Designing a nanobody against an anti-sigma factor antagonist

The target is an anti-sigma factor antagonist from Thermomonosporaceae, or possibly one domain of it. The site is a largely helical surface where hydrophobic side chains lie beside positively charged ones. The binder is a nanobody of 123 residues, numbered sequentially rather than by an antibody convention. All structures and outcomes here are computed from modelled interfaces, not measured.

Target sequence: MPHGAGEPADTTPPDPLRIRSGTRGPCLVVAAEGELTILTADLLREHVLADMRALTGPPLVVLDVGEVSFCDSSGLNALIVLWKAAHRADGELVLARPERRFRTIIERSGLDRHLIAHPSADEAVEALTRR

Starting nanobody: QVQLVESGGGLAKPGGSLRLSCVATGTIFNFLSMGWYRQAPGKDRELVAEILILGGTNYADSVKGRFTISRDDAKNAVYLQMSDLKSEDTAVYYCNIERLGRRRRRPGLESYWGQGTRVTVSS

Co-folded model of the target and the binder:
Amino acid sequence: MPHGAGEPADTTPPDPLRIRSGTRGPCLVVAAEGELTILTADLLREHVLADMRALTGPPLVVLDVGEVSFCDSSGLNALIVLWKAAHRADGELVLARPERRFRTIIERSGLDRHLIAHPSADEAVEALTRR
Amino acid sequence: QVQLVESGGGLAKPGGSLRLSCVATGTIFNFLSMGWYRQAPGKDRELVAEILILGGTNYADSVKGRFTISRDDAKNAVYLQMSDLKSEDTAVYYCNIERLGRRRRRPGLESYWGQGTRVTVSS
């Protein structure tokens, strides 16, 4: 959801990235909302790494980025770190719901064959559980 | 086949410096990261520093401001400049390169490790 109207003049903004985690079947589903930049990339990285370490067995991770409004190279670097961590643990990480600009950045960065994106979290979960 | 050769380890005094080098034999296509891990006796292997494909770097908190990672693409090399060494830096240091795998049906990770180079920091 977009930020509320109650903070237009606040020089101490709310957290520019909100992260929620849960499970759906065998998958860890992490939803991010906001911007993935140099200011927020570490927050996402540390949050998801902690979630993966809490799992028993190979992590199957769906990172739902449908509410991510902006992602720069710092954000992509965090996704690379998370992808590597999942695969190093014999798991997998896929994206759900990246908007067009996000998909374009992934493709132009040469990462589209590895950071696989699905149109919905449900489809992403289905793909990981069917493997 | 990609092989990694580390050098530059050895004995140092506290406050001293060492520079680790890692040279890859063969061509590395589609790398995701190049970096250094270390393992002290009785501890798990931990990330020290890495360079990611898009140019970002990550450092362990314990080495920030003291260690610098760099690479030389012409030489297929990655370096770790270690300064202000402490006894806690004593470990075997491993070069690591990870790249996008060649699995046919789904993406995979290929990890390459060196044999390790020992760094000992003692009074």
């Amino acid at each position: 959801m977009p930020h509320g109207a109650g903070e237009p003049a606040d020089t101490t903004p709310p957290d520019p990235l909100r992260i929620r985690s849960g499970t759906r079947g065998p998958c860890l589903v992490v939803a991010a909302e906001g911007e993935l930049t140099i200011l927020t990339a570490d927050l996402l990285r540390e949050h998801v790494l902690a979630d993966m370490r809490a799992l028993t067995g190979p992590p199957l991770v769906v990172l739902d980025v449908g509410e991510v409004s902006f992602c720069d190279s710092s954000g992509l670097n965090a996704l690379i770190v998370l992808w590597k961590a999942a695969h190093r643990a014999d798991g997998e990480l896929v994206l759900a719901r990246p908007e067009r600009r996000f998909r374009t950045i992934i493709e132009r960065s040469g990462l589209d064959r590895h950071l696989i994106a699905h149109p919905s979290a449900d489809e992403a979960v289905e793909a990981l559980t069917r493997r | 086949q990609v092989q990694l050769v580390e050098s530059g380890g050895g004995l140092a005094k506290p406050g001293g410096s060492l520079r680790l080098s890692c040279v890859a034999t063969g061509t590395i296509f589609n790398f995701l990261s190049m970096g250094w891990y270390r393992q002290a006796p009785g501890k798990d292997r931990e990330l020290v520093a890495e360079i990611l494909i898009l140019g970002g770097t990550n450092y362990a908190d314990s080495v920030k401001g003291r260690f610098t990672i760099s690479r030389d693409d012409a030489k297929n090399a990655v370096y770790l400049q270690m300064s202000d060494l402490k006894s806690e830096d004593t470990a075997v240091y491993y070069c690591n390169i990870e790249r996008l795998g060649r699995r046919r049906r789904r993406p995979g990770l290929e990890s390459y490790w060196g044999q390790g180079t020992r760094v000992t920091v003692s009074s």

In the starting model, all three binding loops reach the target. Binder L32 in CDR1 rests against target I80, W83 and K84, with leucines from CDR2 and CDR3 on either side. Binder E50 and E98 form salt bridges to target K84, and E98 also pairs with target R88. Each variant is made from the best design so far and compared with it.

1. The first change is P107E in CDR3, where the proline lies against target H114 and I116. Carrying P107E, the binder is predicted to bind worse than the starting design. The glutamate finds no lasting partner, and binder L52 loses touch with target V81. A flexible, charged side chain probably replaces neither the proline's nonpolar surface nor its restraint on the loop. The change is dropped.

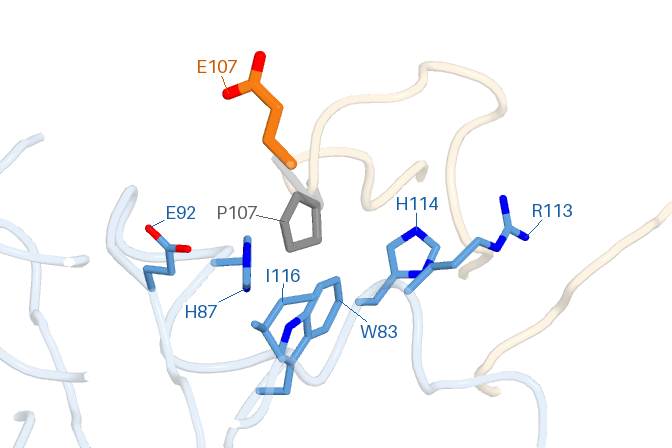
P107E near target W83, H114 and I116, with the old side chain gray, the new one orange and target residues blue. In every panel, a dashed line is a polar contact in that particular model; the text goes by what most predictions agree on, which may be fewer bonds.

2. G108M and L109Y alter neighbouring CDR3 positions. The glycine grazes target W83, H87 and H114, while the leucine sits against target W83, K84 and H87. On this prediction, the pair would make binding far weaker. The binder cannot be placed with confidence, so there are no new contacts to read. Two larger side chains may crowd the target helix, but their effects cannot be separated. Neither is kept.

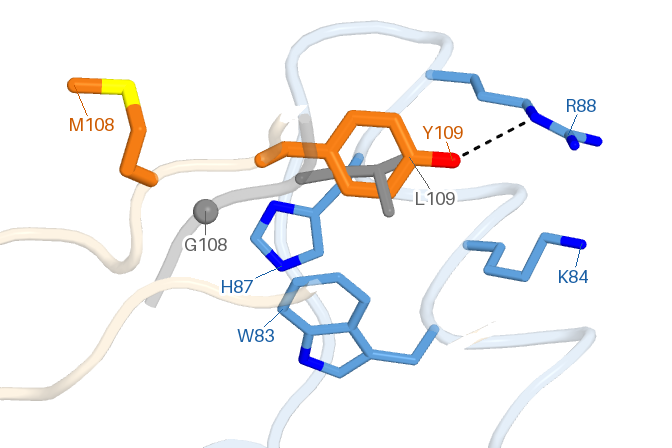
G108M and L109Y beside target W83, K84, H87 and R88.

3. This variant combines I53V and G56S in CDR2 with R106K and L109T in CDR3. Binder I53 and G56 only brush target I80 and N77, respectively. Binder R106 lies near the like charge of target R131, and L109 covers target W83, K84 and H87. In the model, these changes render the binder far less sticky, and no reliable pose emerges. The shorter, more polar threonine is a plausible cause, since it replaces the residue with the most packing to lose, but the others may contribute. All are discarded.

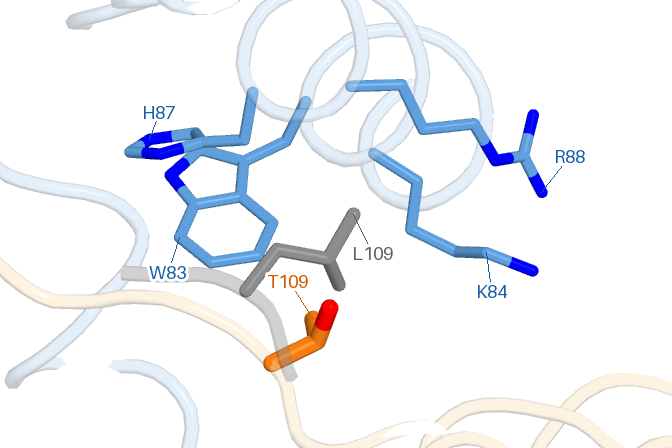
L109T with target W83, K84, H87 and R88.

4. L52M changes a CDR2 leucine that touches target N77 and V81, and P107T replaces the proline next to target H114 and I116. The predicted result is a setback. Methionine keeps the leucine's partners and adds target I80, whereas threonine keeps H114 but loses I116. Both replacements of the proline thus give up I116, which suggests that it fits this spot well, although the methionine could share the blame. The starting design stays.

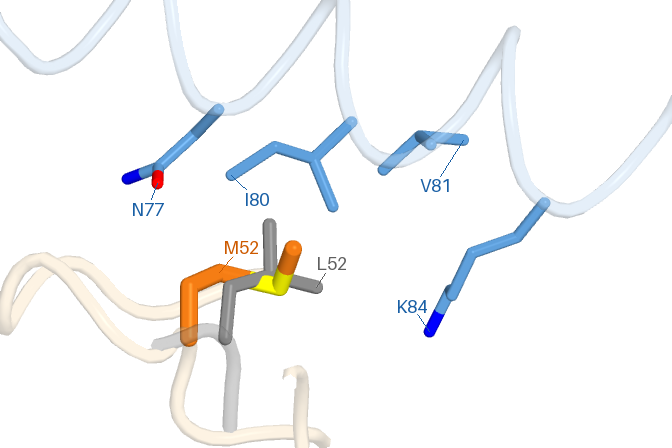
L52M among target N77, I80, V81 and K84.

5. L54F enlarges a CDR2 residue that rests on target L76 and I80. The change is expected to leave the strength of the complex about the same. The ring keeps those partners and extends to target S73, N77, S109 and L111, while its backbone hydrogen-bonds to N77. Elsewhere, binder P107 slips away from target I116, which may offset the gain. A wider footprint does not necessarily mean better binding, and the change is not adopted here.

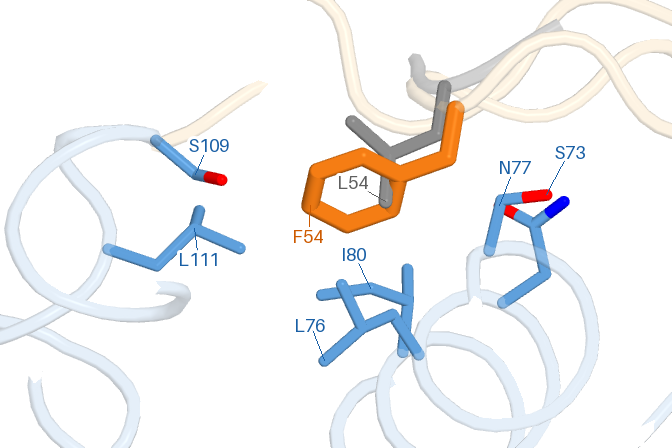
L54F against target S73, L76, N77, I80, S109 and L111.

6. L54Q and L109D make two binder leucines polar, the first beside target L76 and I80 and the second beside target W83, K84 and H87. The forecast is much poorer binding, and the model finds no dependable placement. Polar groups pay a price for leaving water, and these largely nonpolar surfaces probably offer little in return. Either change could be responsible, and both are rejected.

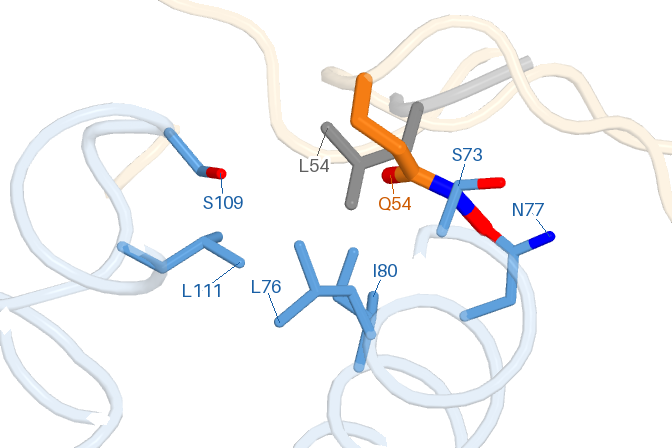
L54Q near target L76 and I80 and their neighbours S73, N77, S109 and L111.

7. S33E replaces a CDR1 serine that hydrogen-bonds to target K84, and L109D again replaces the leucine on target W83, K84 and H87. Carrying both, the binder is predicted to bind far worse than the best design so far. Its position on the target is again uncertain. Acids near a lysine might seem attractive, but binder E50 and E98 already pair with K84, so further negative charges may repel them while disturbing the packing. Neither change goes forward.

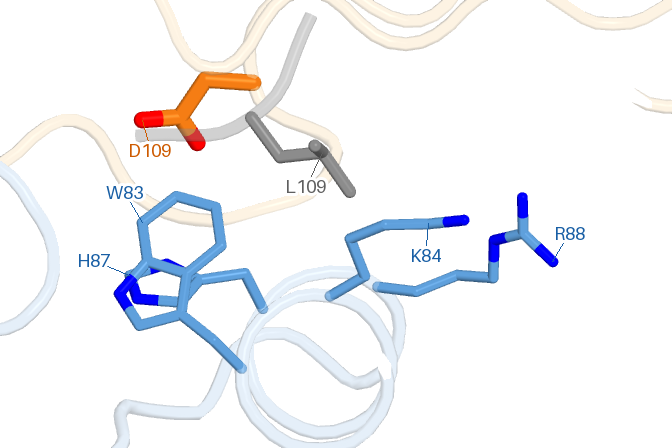
L109D, laid onto the earlier design's pose, with target W83, K84, H87 and R88.

8. I53R and L54F come together in CDR2, where the isoleucine skims target I80 and the leucine contacts target L76 and I80. By this prediction, they would make binding stronger. The arginine lies along I80 and donates a hydrogen bond to the backbone of target S109. The phenylalanine makes the same contacts as in variant 5, and binder P107 again loses target I116. Because L54F alone is neutral, the gain points to the arginine, though it may need the ring beside it. This becomes the best design so far.

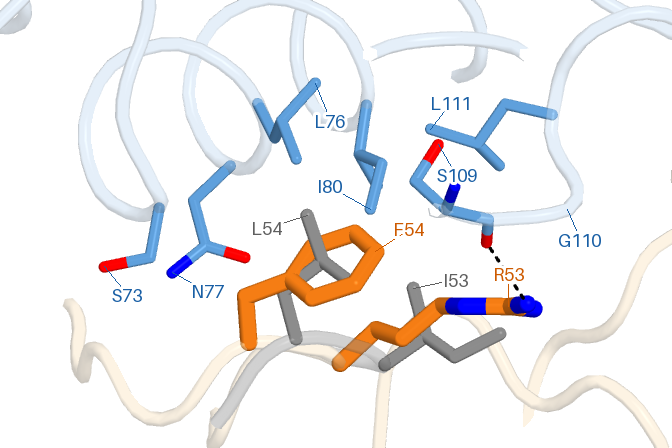
I53R and L54F by target L76, N77, I80, S109, G110 and L111.

9. G101E and L109V both lie in CDR3. The glycine makes slight contact with target H114, and the leucine now meets target W83 and K84. The modelled binder becomes far less sticky toward the target. The glutamate's backbone hydrogen-bonds to H114, but valine touches W83 and H87 rather than K84, and the salt bridge from binder E50 to K84 disappears. The shorter side chain may let the interface shift, although replacing glycine could also strain the loop. Both changes are set aside.

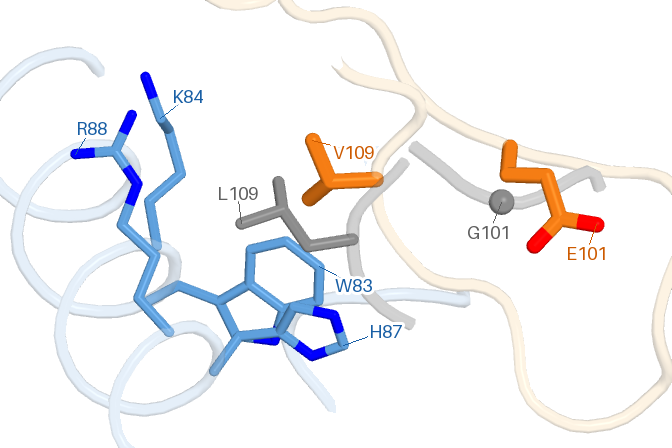
G101E and L109V, with target W83, K84, H87 and R88.

10. N30D puts a negative charge in CDR1, at an asparagine with no regular target partner. The prediction amounts to a neutral change. The aspartate also finds no partner, consistent with the lack of effect, and a salt bridge between binder R106 and target E92 is lost without evident cost. The design from variant 8 stands.

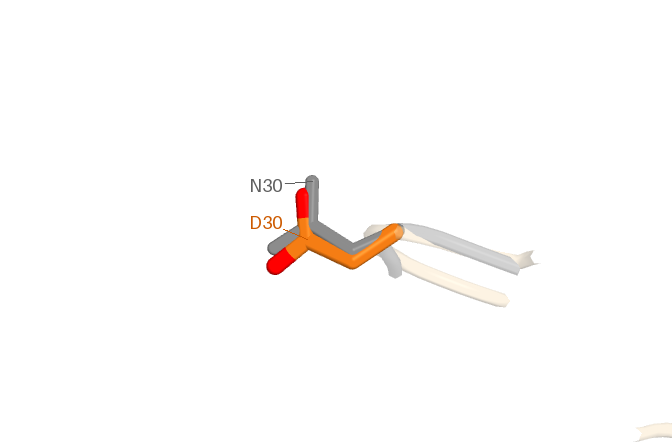
N30D, with no target residue close enough to be drawn.

11. L100A trims a CDR3 leucine that leans on target W83 and H114. It is expected to leave the complex about as strong as before. Alanine still reaches both residues, and binder R106 comes to rest against target R131. The outer part of this leucine apparently contributes little. The change is not taken up here.

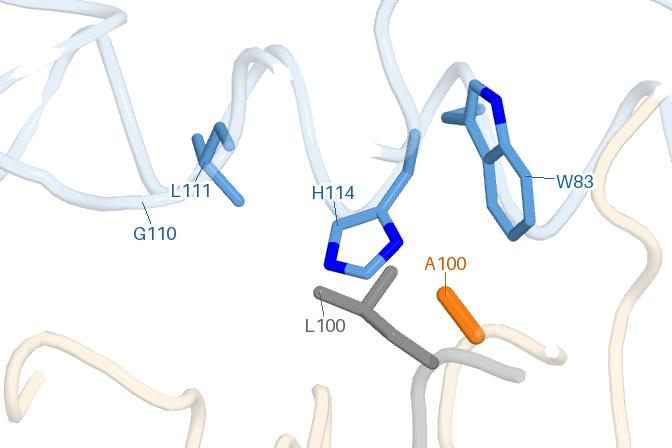
L100A near target W83, G110, L111 and H114.

12. This variant joins I28L and N30D in CDR1, N58F in CDR2 and L100A in CDR3. Binder I28 and N30 have no settled contacts, N58 grazes target R45 and V81, and L100 touches target W83 and H114. The computed verdict is improved binding. Binder D30 now forms a salt bridge with target R113 and a hydrogen bond with H114, while A100 keeps the leucine's partners and L28 and F58 make no consistent contact. Binder Y37 loses its hydrogen bond to target R88, R53 leaves target I80, and binder R102 approaches the like charge of target R113. Since N30D and L100A are each neutral alone, the smaller alanine may let the aspartate reach its partners, but I28L or N58F could also matter. All four are carried forward.

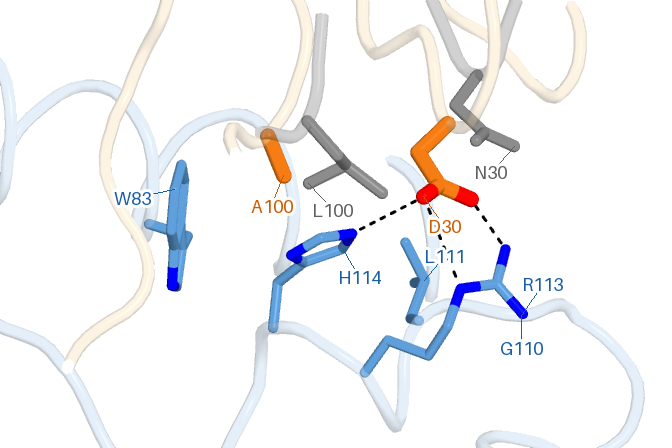
N30D and L100A with target W83, L111, R113 and H114.

13. F54K replaces the binder ring that spans target S73, L76, N77, I80, S109 and L111. With lysine there, the binder is predicted to bind far worse than the best design so far. The backbone hydrogen bond to N77 survives, but the side chain touches only L76 and N77. New CDR3 contacts with target H87 and R88 do not compensate. As leucine and phenylalanine perform alike, the likely requirement is hydrophobic bulk over I80 and its neighbours. Phenylalanine stays.

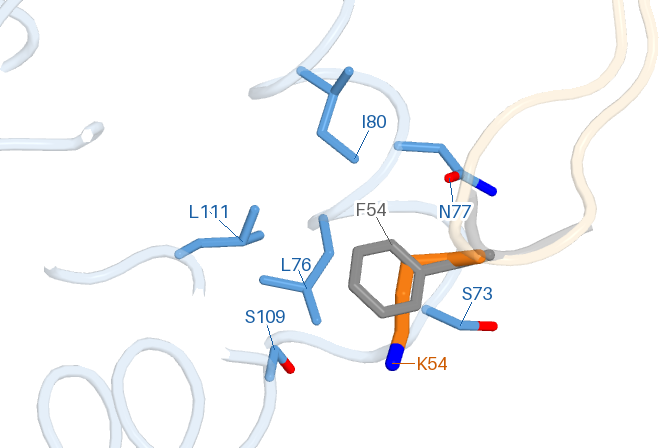
F54K facing target S73, L76, N77, I80, S109 and L111.

14. R104G removes a side chain from an arginine-rich stretch of CDR3, at a position with no persistent target contact. On this prediction, it would make binding stronger. The glycine makes no contact either, but binder R102 no longer sits close to target R113. The effect is probably indirect: a more flexible, less positive loop may avoid repulsion from this basic surface. The variant becomes the best design so far.

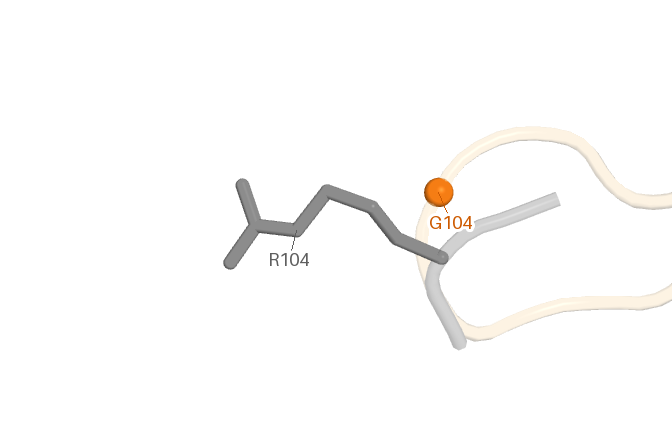
R104G, with no target residue near enough to be shown.

15. G108V and S111A alter CDR3, where the glycine brushes target W83 and H87 and the serine has no stable partner on the target. In the model, they render the binder no more or less sticky. Valine remains at the fringe and alanine stays clear, which may explain the indifference. Binder F58 gains contact with target R45, P107 with target H87 and L109 with target K84, all without net benefit. Neither change is retained.

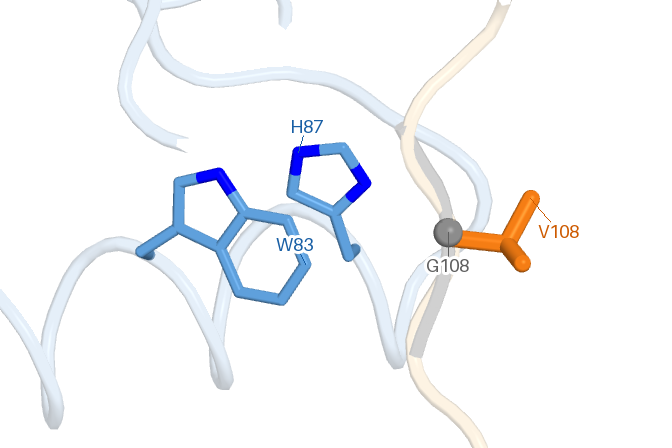
G108V beside target W83 and H87.

16. F29I and S33F change CDR1. Binder F29 does not engage the target, whereas S33 hydrogen-bonds to target K84. The predicted outcome is a large setback. The new ring presses against target I80, V81 and K84 but cannot make the serine's hydrogen bond, and binder L32 loses target W83 and K84. The ring probably displaces its neighbour. I29 remains out of contact, though it might reshape the loop. Both changes are dropped.

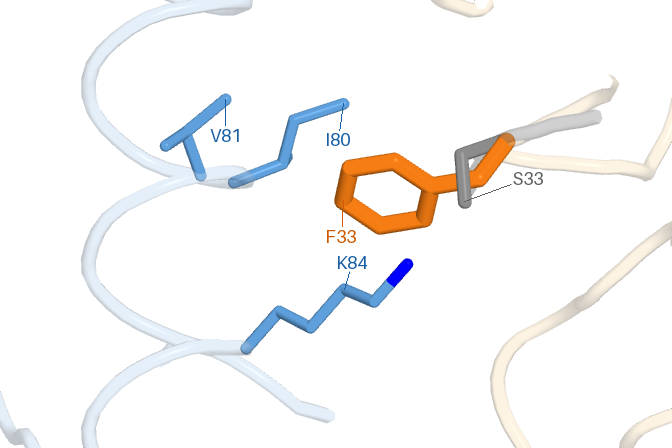
S33F against target I80, V81 and K84.

17. L52R and G55P fall in CDR2, where the leucine meets target N77 and V81 and the glycine just reaches N77. They are expected to weaken the complex greatly. Arginine keeps the leucine's partners, but proline makes no steady contact. Binder F54 loses its backbone hydrogen bond to N77, and P107 loses target I116. Proline may distort the turn, or the charge may sit poorly against V81. Neither is kept.

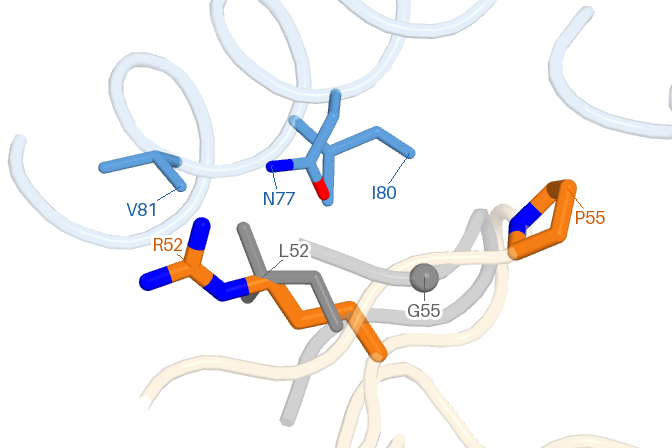
L52R and G55P near target N77, I80 and V81.

The best design overall is variant 14, carrying I28L, N30D, I53R, L54F, N58F, L100A and R104G. It is predicted to bind far better than the starting nanobody, and its interface is modelled with confidence.

Final nanobody: QVQLVESGGGLAKPGGSLRLSCVATGTLFDFLSMGWYRQAPGKDRELVAEILRFGGTFYADSVKGRFTISRDDAKNAVYLQMSDLKSEDTAVYYCNIERAGRRGRRPGLESYWGQGTRVTVSS

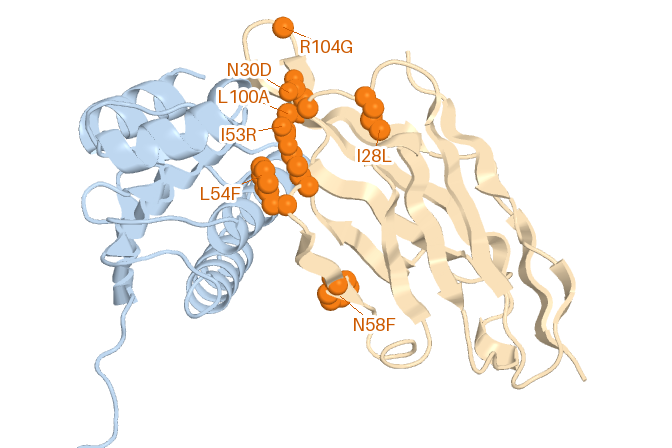
The whole final complex, with the target pale blue, the binder pale orange and side chains that differ from the start as orange spheres.

The predictions favor a binder that covers the target's hydrophobic surface and answers the charges around it. Binder position 54 needs a sizeable nonpolar side chain over target L76 and I80, and arginine at 53 suits the nearby backbone of target S109. Leucines at binder positions 32, 52 and 109 cover target I80, V81 and W83. Every variant replacing binder L109 fares far worse, although none changes it alone. Proline appears best at binder 107, against target H114 and I116, while alanine suffices at 100.

For polar contacts, the models favor keeping binder S33, E50 and E98 around target K84, with E98 also reaching target R88. Aspartate at binder 30 can engage target R113 and H114, though it brings no gain by itself. Glycine is preferred to arginine at binder 104. The predictions argue against charge at binder 54 or 107 and, less certainly, against bulk or extra acid at 33 and proline at 55.